# A nanobody against a bacterial PH domain-containing protein

The starting design is a 126-residue nanobody that meets its target, a bacterial PH domain-containing protein, through its CDR2 and CDR3 loops and nearby framework. All structures and outcomes here are computed predictions, and none comes from an experiment.

Target sequence: MHITKVRARDVRRDKHADRVSGVLLLETESGQISLNVTAPAKEASDDALWLDALRQLRRLPEFRRDVTRITLAASALDGMCAEA

Starting nanobody: QVQLVESGGGSVQAGGSLRLSCAASGNISSIKAMGWFRQAPGKEREGVAALLLEFDTAYYADSVKGRFTVSLDNAKNTVYLQMNSLKPEDTALYYCAAVTRLRVNKLLRASGYDYWGQGTQVTVSA

Modelled complex:
Amino acid sequence: MHITKVRARDVRRDKHADRVSGVLLLETESGQISLNVTAPAKEASDDALWLDALRQLRRLPEFRRDVTRITLAASALDGMCAEA
Amino acid sequence: QVQLVESGGGSVQAGGSLRLSCAASGNISSIKAMGWFRQAPGKEREGVAALLLEFDTAYYADSVKGRFTVSLDNAKNTVYLQMNSLKPEDTALYYCAAVTRLRVNKLLRASGYDYWGQGTQVTVSA
């Protein structure tokens, strides 16, 4: 799977649960994938949310069956959260 | 600390292939990502490929995507850069880099890395 762009939307900080959550939109060569992601609030939003997405992707059946590597374009994560 | 030693550079004709190696030693269990960079004379050092080790996730510059492949041999603590379909514009000094504190938006930027090798020369003639 080759990912050309990752965008975050609906990024919300839940002070009560001390977590950040959002939706990552992954543009791939074969279409768009949407993932609900979450991470501890004290971590950087784009690093932690992206790593949560990678954990989810590694658990998908196509990765178990295909042993397919995830690859990214150089600019795929640029401006992911757009808050910078 | 982490030490990095590159090898495998050389001269080839356009369309040829080379495989670069970067052997890591020292506190290698702390490494989170490794990258390949290159610098042509008079130019800034640019990111070529990077590997996020935990997830085996690869990042490629647009100019090398489909031609270059980054891989890891865990048993040897060595990262490889397989370079196929080489072009004269690939001529540069190639550097291996490593980082122990991850910034995922800097994996193809030199500022994302703390440890550097000495470089290995790649020359591609027309």

Residues are numbered sequentially along each chain, not by an antibody scheme. The binder's Ala58 and Tyr60 form backbone hydrogen bonds with target Ile70, Leu72 and Ala74, along a strand and the loop after it. Binder Phe55 rests against a target helix at Leu51, Leu54, Arg55 and Arg58, while CDR3 reaches target Asp47, Trp50 and Leu77. Salt bridges join binder Asp56, Lys65 and Arg109 to target Arg69, Glu29 and Asp78, respectively.

Every mutation is in the binder. Each mutant is built on and compared with the best design so far, called the template.

## CDR2 beside the target strand

Binder Tyr59 hydrogen-bonds to target Trp50 and lies against Leu72 and Leu77. What does changing tyrosine 59 to valine do?

Result: The mutant ranks level with the template, which stays. Val59 touches only target Leu72, and binder Asp56 and Tyr60 lose some backbone bonding. The tyrosine's hydrogen bond and reach appear to bring little net benefit.

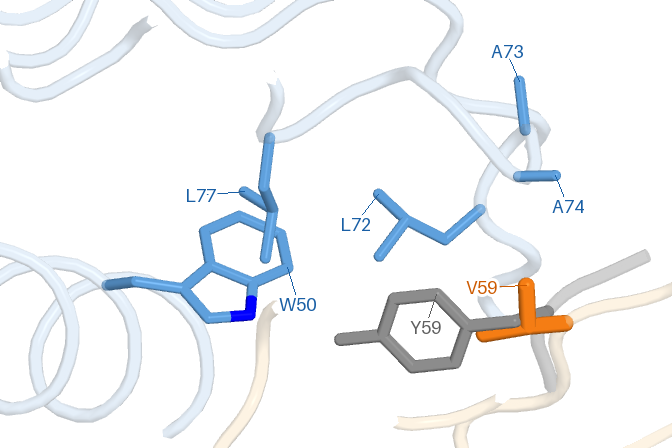
Tyrosine 59 to valine, with the old side chain gray, the new one orange, and target residues including Trp50, Leu72 and Leu77 blue. Dashes in these pictures mark polar contacts in a single prediction; the description keeps to bonds found in a majority of the models.

What about tyrosine 59 to alanine, which leaves only a methyl group facing the same target residues?

Result: This too is predicted to be neutral and is not kept. Ala59 just grazes target Leu72, and binder Tyr60 loses its backbone bonds, while binder Thr57 gains contact with Leu72 and may partly compensate.

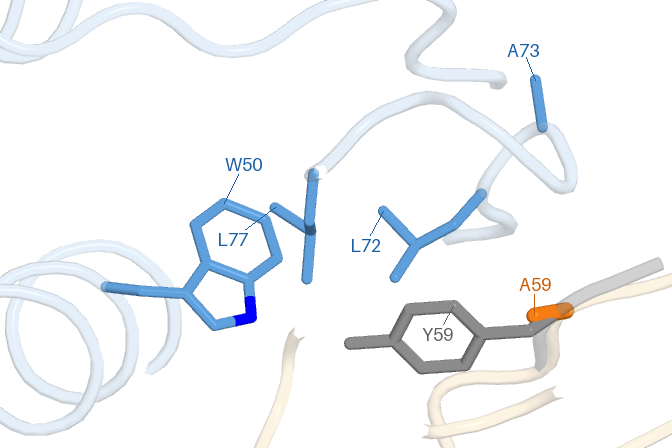
Tyrosine 59 to alanine, near target Trp50, Leu72 and Leu77.

How does tyrosine 59 to histidine fare, replacing the ring that bonds to target Trp50 with a smaller, more polar one?

Result: It ranks higher, and His59 enters the template. Histidine rests on target Leu72 without the Trp50 bond or the Leu77 contact. The compact ring may fit more comfortably, but the contacts alone do not explain the gain.

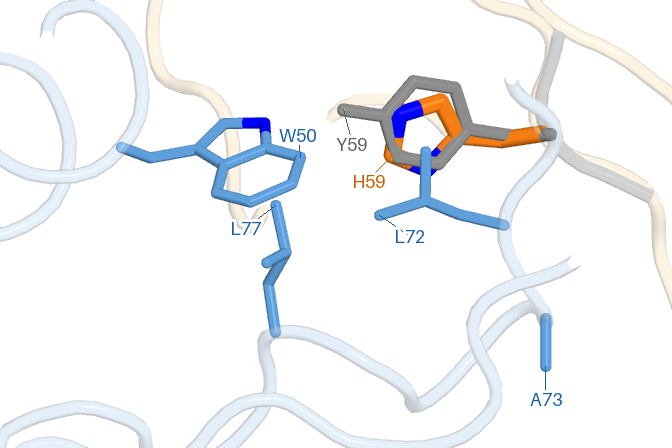
Tyrosine 59 to histidine, near target Trp50, Leu72 and Leu77.

## Around target Arg69 and Asp47

Binder Asp56 holds target Arg69 through a salt bridge and a backbone hydrogen bond. What follows from mutating aspartate 56 to asparagine?

Result: The mutant scores below the template. Asn56 only brushes target Arg69 and Ile70. Since asparagine is similar in size but uncharged, the missing attraction to arginine is the likely cause.

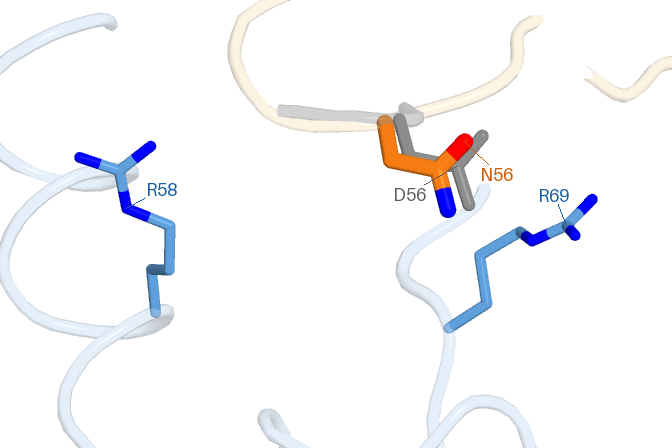
Aspartate 56 to asparagine, with target Arg58 and Arg69.

In CDR3, Val104 makes a backbone hydrogen bond to target Asp47 and nestles against Asp47, Trp50 and Leu77. What is the effect of valine 104 to histidine?

Result: It ranks far lower. The binder cannot be placed reliably on the target, so its contacts are unknown. A larger, polar ring may be hard to fit against tryptophan and leucine in this template.

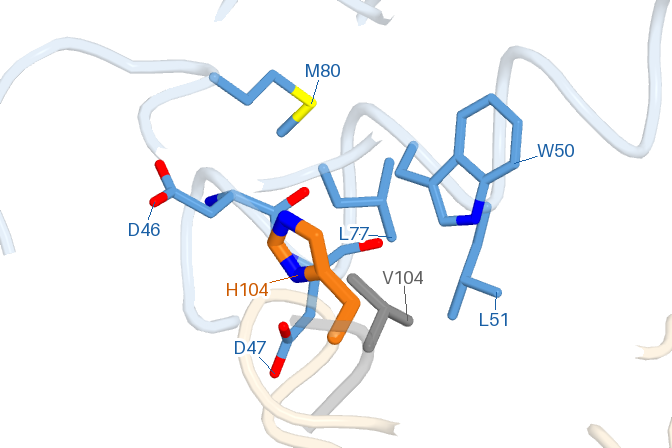
Valine 104 to histidine, with target Asp47, Trp50, Leu51 and Leu77.

Aspartate 56 to glycine removes the side chain that pairs with target Arg69. How does this compare?

Result: The mutant is a poorer predicted binder. Gly56 makes only faint contact with target Val67 and Thr68, and binder Val70 loses its backbone bond to target Arg69. As with asparagine, losing the charge probably matters, and glycine may also loosen the loop.

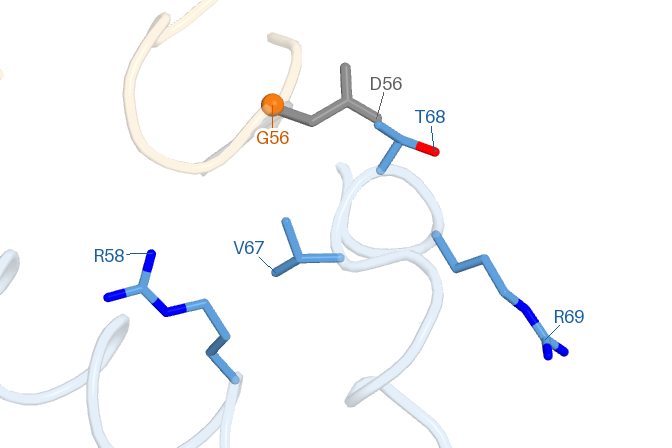
Aspartate 56 to glycine, with target Arg58, Val67, Thr68 and Arg69.

Binder Asn105 lightly touches target Asp46, Asp47, Leu77 and Asp78. What comes of asparagine 105 to tyrosine?

Result: It ranks worse. Tyr105 leans on target Leu77, while binder Asp56 loses its backbone bond to target Arg69. The bulky ring may nudge the binder's seating, though these contacts do not settle the cause.

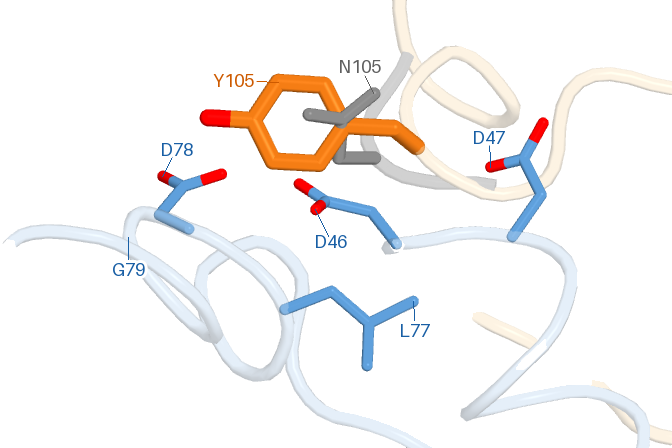
Asparagine 105 to tyrosine, among target Asp46, Asp47, Leu77 and Asp78.

## Along the target helix

Binder His59 touches target Leu72, and binder Val104 meets target Asp47, Trp50 and Leu77. What happens when histidine 59 to tyrosine is combined with valine 104 to phenylalanine?

Result: The pair is predicted to be deleterious. Tyr59 regains its bond to target Trp50. Phe104 extends to target Leu51 and Leu54 but lacks the backbone bond to Asp47, and binder Leu102 leaves target Leu51. Tyrosine already ranks below histidine at 59, so the phenylalanine's own effect is unclear.

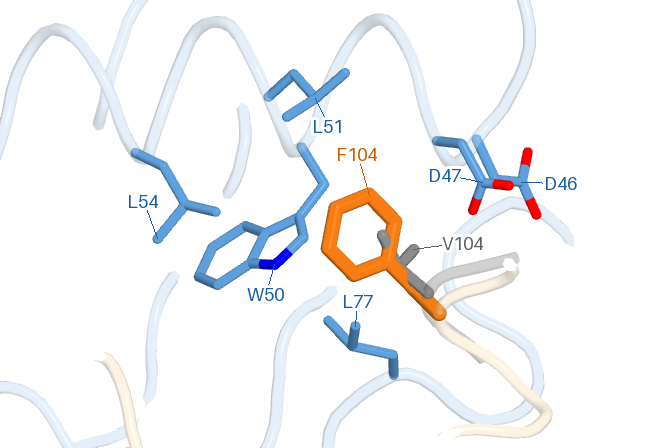
Valine 104 to phenylalanine, with target Asp47, Trp50, Leu51, Leu54 and Leu77.

Binder Phe55 covers target Leu51, Leu54 and Arg55 and makes a backbone hydrogen bond to Arg58. How does phenylalanine 55 to valine rank?

Result: It scores far below the template, and no dependable binding position emerges. Valine is probably too short to cover the leucines and the hydrocarbon stem of arginine as the ring does.

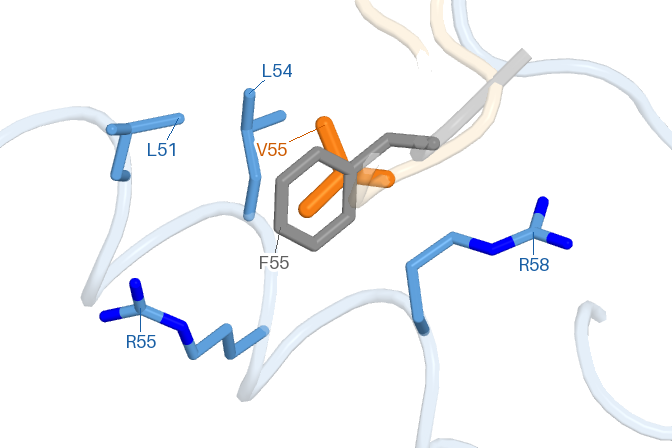
Phenylalanine 55 to valine, with target Leu51, Leu54, Arg55 and Arg58.

Binder Thr57 sits against target Ile70, while binder Asn105 skims target Leu77 and nearby aspartates. What do threonine 57 to valine and asparagine 105 to threonine do together?

Result: The mutant ranks far higher, and both mutations join the template. Val57 contacts target Leu54 as well as Ile70, and Thr105 settles on target Leu77. Binder Glu54 gains a backbone bond to target Arg65, and that of binder Asp56 moves from target Arg69 to Arg58. Trading a hydroxyl for a methyl at 57 plausibly suits the hydrophobic patch between helix and strand, but neither mutation can be credited alone.

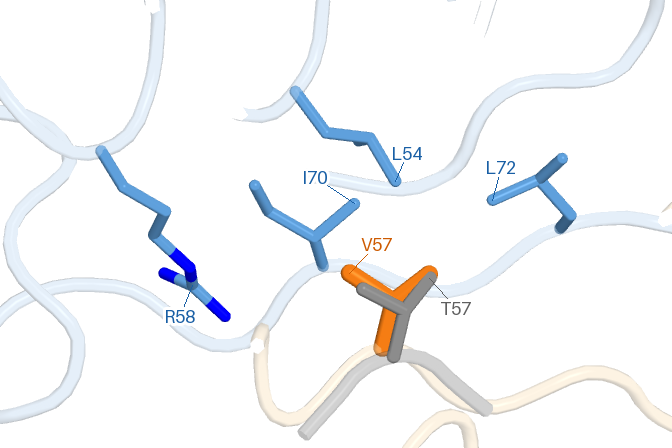
Threonine 57 to valine, with target Leu54, Arg58, Ile70 and Leu72.

Binder Phe55 still lies across target Leu51, Leu54 and Arg55. What about phenylalanine 55 to isoleucine?

Result: This is a far poorer predicted binder. Ile55 keeps target Leu54 and Arg55 but misses Leu51, and the binder shifts. Binder Asp56 loses its salt bridge and Val57 parts from target Ile70. The broad ring seems to set the binder's position in a way that a branched aliphatic side chain cannot.

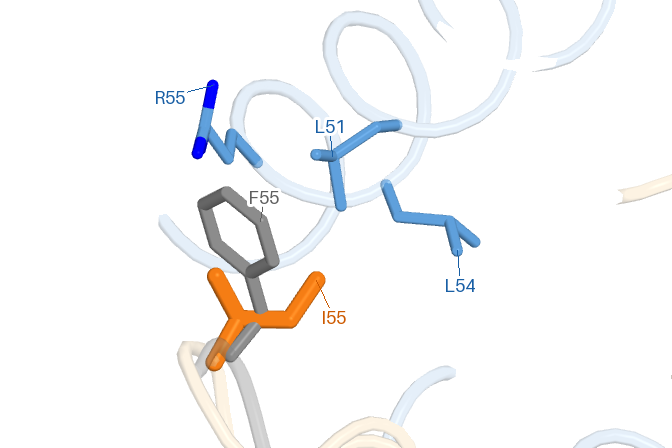
Phenylalanine 55 to isoleucine, with target Leu51, Leu54 and Arg55 and the old binder overlaid on the new pose.

## CDR1 and the rim of CDR3

Binder Ile28, in CDR1, has no consistent contact with the target. What does isoleucine 28 to threonine change?

Result: The ranking is essentially unchanged, and the template stays. Thr28 makes no lasting contact either, which probably explains why its added polarity matters little.

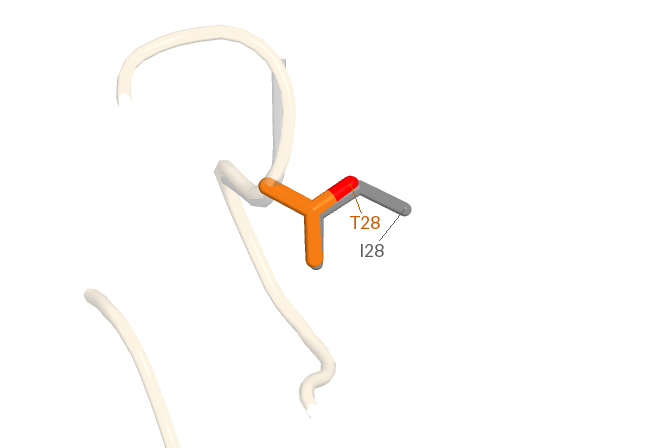
Isoleucine 28 to threonine, with no target residue near enough to show.

Binder Arg103 makes glancing contact with target Asp47. How does arginine 103 to threonine fare?

Result: It is predicted to be neutral and is not carried forward. Thr103 touches target Asp47 just as lightly, and binder Asp56 gains contact with target Arg65. The arginine forms no salt bridge, so its charge likely contributes little.

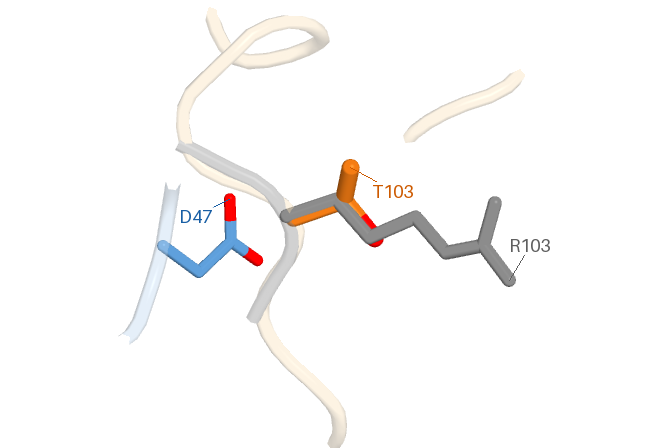
Arginine 103 to threonine, beside target Asp47.

## Across the CDR2 and CDR3 face

The binder's own Leu51 grazes target Arg69, and its Ala58 pairs backbones with target Ile70 and Leu72. What follows from leucine 51 to tryptophan plus alanine 58 to tryptophan?

Result: The mutant ranks far worse. Trp51 finds no stable target contact, while Trp58 keeps the pairing and presses on target Arg69. Binder Asp56 loses its salt bridge, and Val57 and Tyr60 lose packing, although CDR3 gains contacts. Crowding beside the strand is a plausible cause, with either tryptophan possibly responsible.

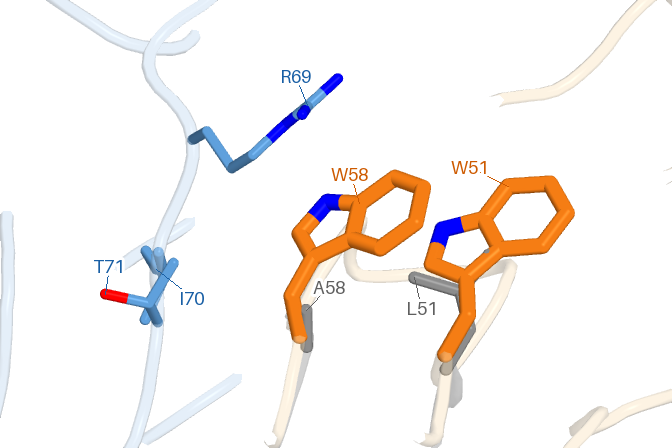
Alanine 58 to tryptophan and leucine 51 to tryptophan, with target Arg69, Ile70 and Thr71.

With Val57 and Thr105 in the template, what does phenylalanine 55 to valine do to the contact with target Leu51, Leu54 and Arg55?

Result: Again it ranks far lower. Val55 retains target Leu54, Arg55 and the backbone bond to Arg58 but, like isoleucine, misses Leu51. Binder Glu54 and Asp56 lose backbone bonds. Salt bridges gained elsewhere apparently cannot replace the ring's coverage.

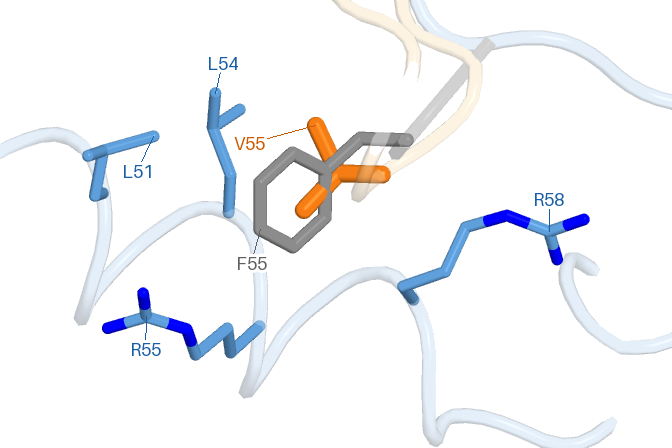
Phenylalanine 55 to valine, against target Leu51, Leu54, Arg55 and Arg58.

Binder Asp56 now bonds to target Arg58 and Arg69, and binder Leu108 rests on target Ala74. How does aspartate 56 to glycine with leucine 108 to isoleucine compare?

Result: The pair scores below the template. Gly56 loses both bonds and scarcely meets target Arg69 and Ile70, whereas Ile108 keeps the Ala74 contact. Glycine is the likelier cause, since it also ranks lower alone in an earlier template.

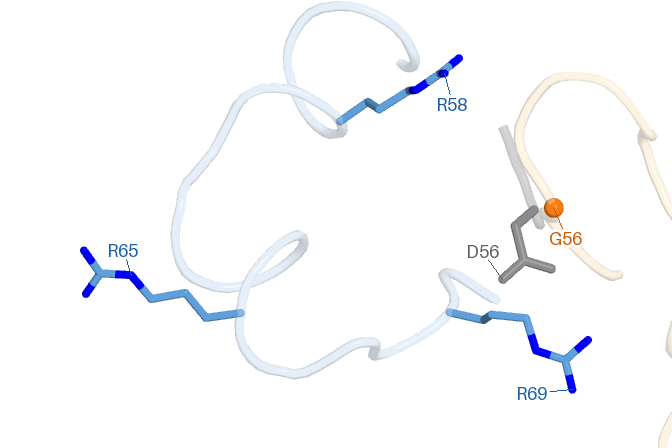
Aspartate 56 to glycine, with target Arg58, Arg65 and Arg69.

Binder Val104 still bonds to target Asp47 and touches Trp50 and Leu77. What does valine 104 to histidine do in the present template?

Result: The mutant is a better predicted binder and becomes the template. His104 hardly touches target Asp47, but binder Thr105 now hydrogen-bonds to it through backbone and side chain. Binder Asp56 gains contact with target Arg65 and loses its Arg69 salt bridge. The same mutation ranks far lower without Val57 and Thr105, so context matters. Possibly threonine takes over the contact and spares histidine a tight fit.

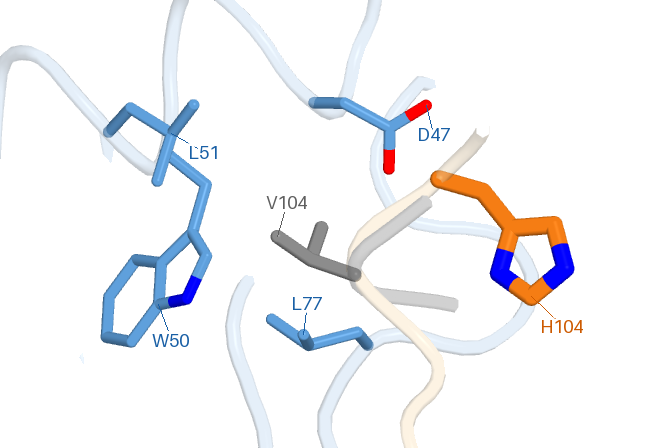
Valine 104 to histidine, near target Asp47, Trp50, Leu51 and Leu77.

Binder Ala58 pairs with target Ile70 and Leu72, and binder Lys106 now lies on target Leu77. What comes of alanine 58 to tryptophan with lysine 106 to aspartate?

Result: The combination is predicted to be strongly deleterious, and the complex is too uncertain to read contacts from. Tryptophan may crowd the strand, and aspartate puts a short, acidic side chain by target Leu77 and Asp78. Their effects cannot be separated.

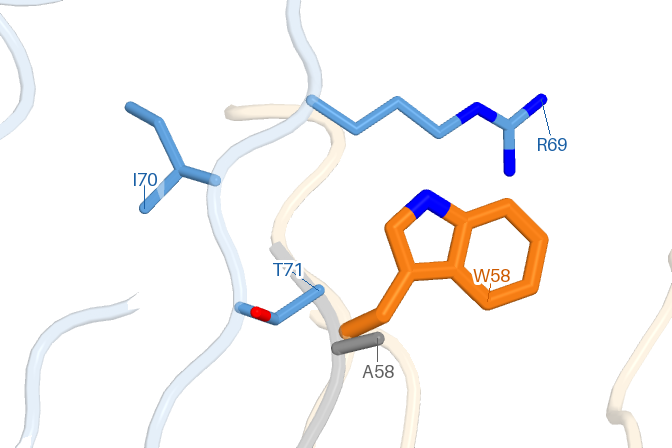
Alanine 58 to tryptophan, with target Arg69, Ile70 and Thr71.

## The whole interface

The best design carries threonine 57 to valine, tyrosine 59 to histidine, valine 104 to histidine and asparagine 105 to threonine. It ranks far above the start, and its interface is predicted with confidence.

Final nanobody: QVQLVESGGGSVQAGGSLRLSCAASGNISSIKAMGWFRQAPGKEREGVAALLLEFDVAHYADSVKGRFTVSLDNAKNTVYLQMNSLKPEDTALYYCAAVTRLRHTKLLRASGYDYWGQGTQVTVSA

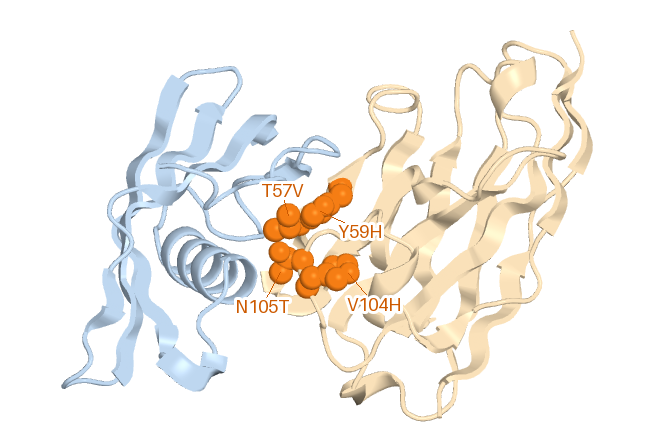
The final complex, with the target pale blue, the binder pale orange and the side chains that differ from the start as orange spheres.

In CDR2, the predictions favor phenylalanine at 55 to cover the target helix, and histidine at 59 against target Leu72. Aspartate is preferred at 56, among the target's arginines, although its salt bridge is absent from the best design. A small Ala58 and framework Tyr60 maintain the backbone pairing, while binder Lys65 and Arg109 keep salt bridges to target Glu29 and Asp78.

Binder Val57 and Thr105 are favored as a pair. The hydrophobic valine spans target Leu54 and Ile70, and the small, polar threonine bonds to target Asp47 while lying against Trp50 and Leu51. Histidine at 104 is favored only with that pair present.

The predictions argue against branched aliphatic residues at 55, asparagine or glycine at 56, and tyrosine at 105. Tryptophan at 58 is also suspect, though it appears only alongside other mutations.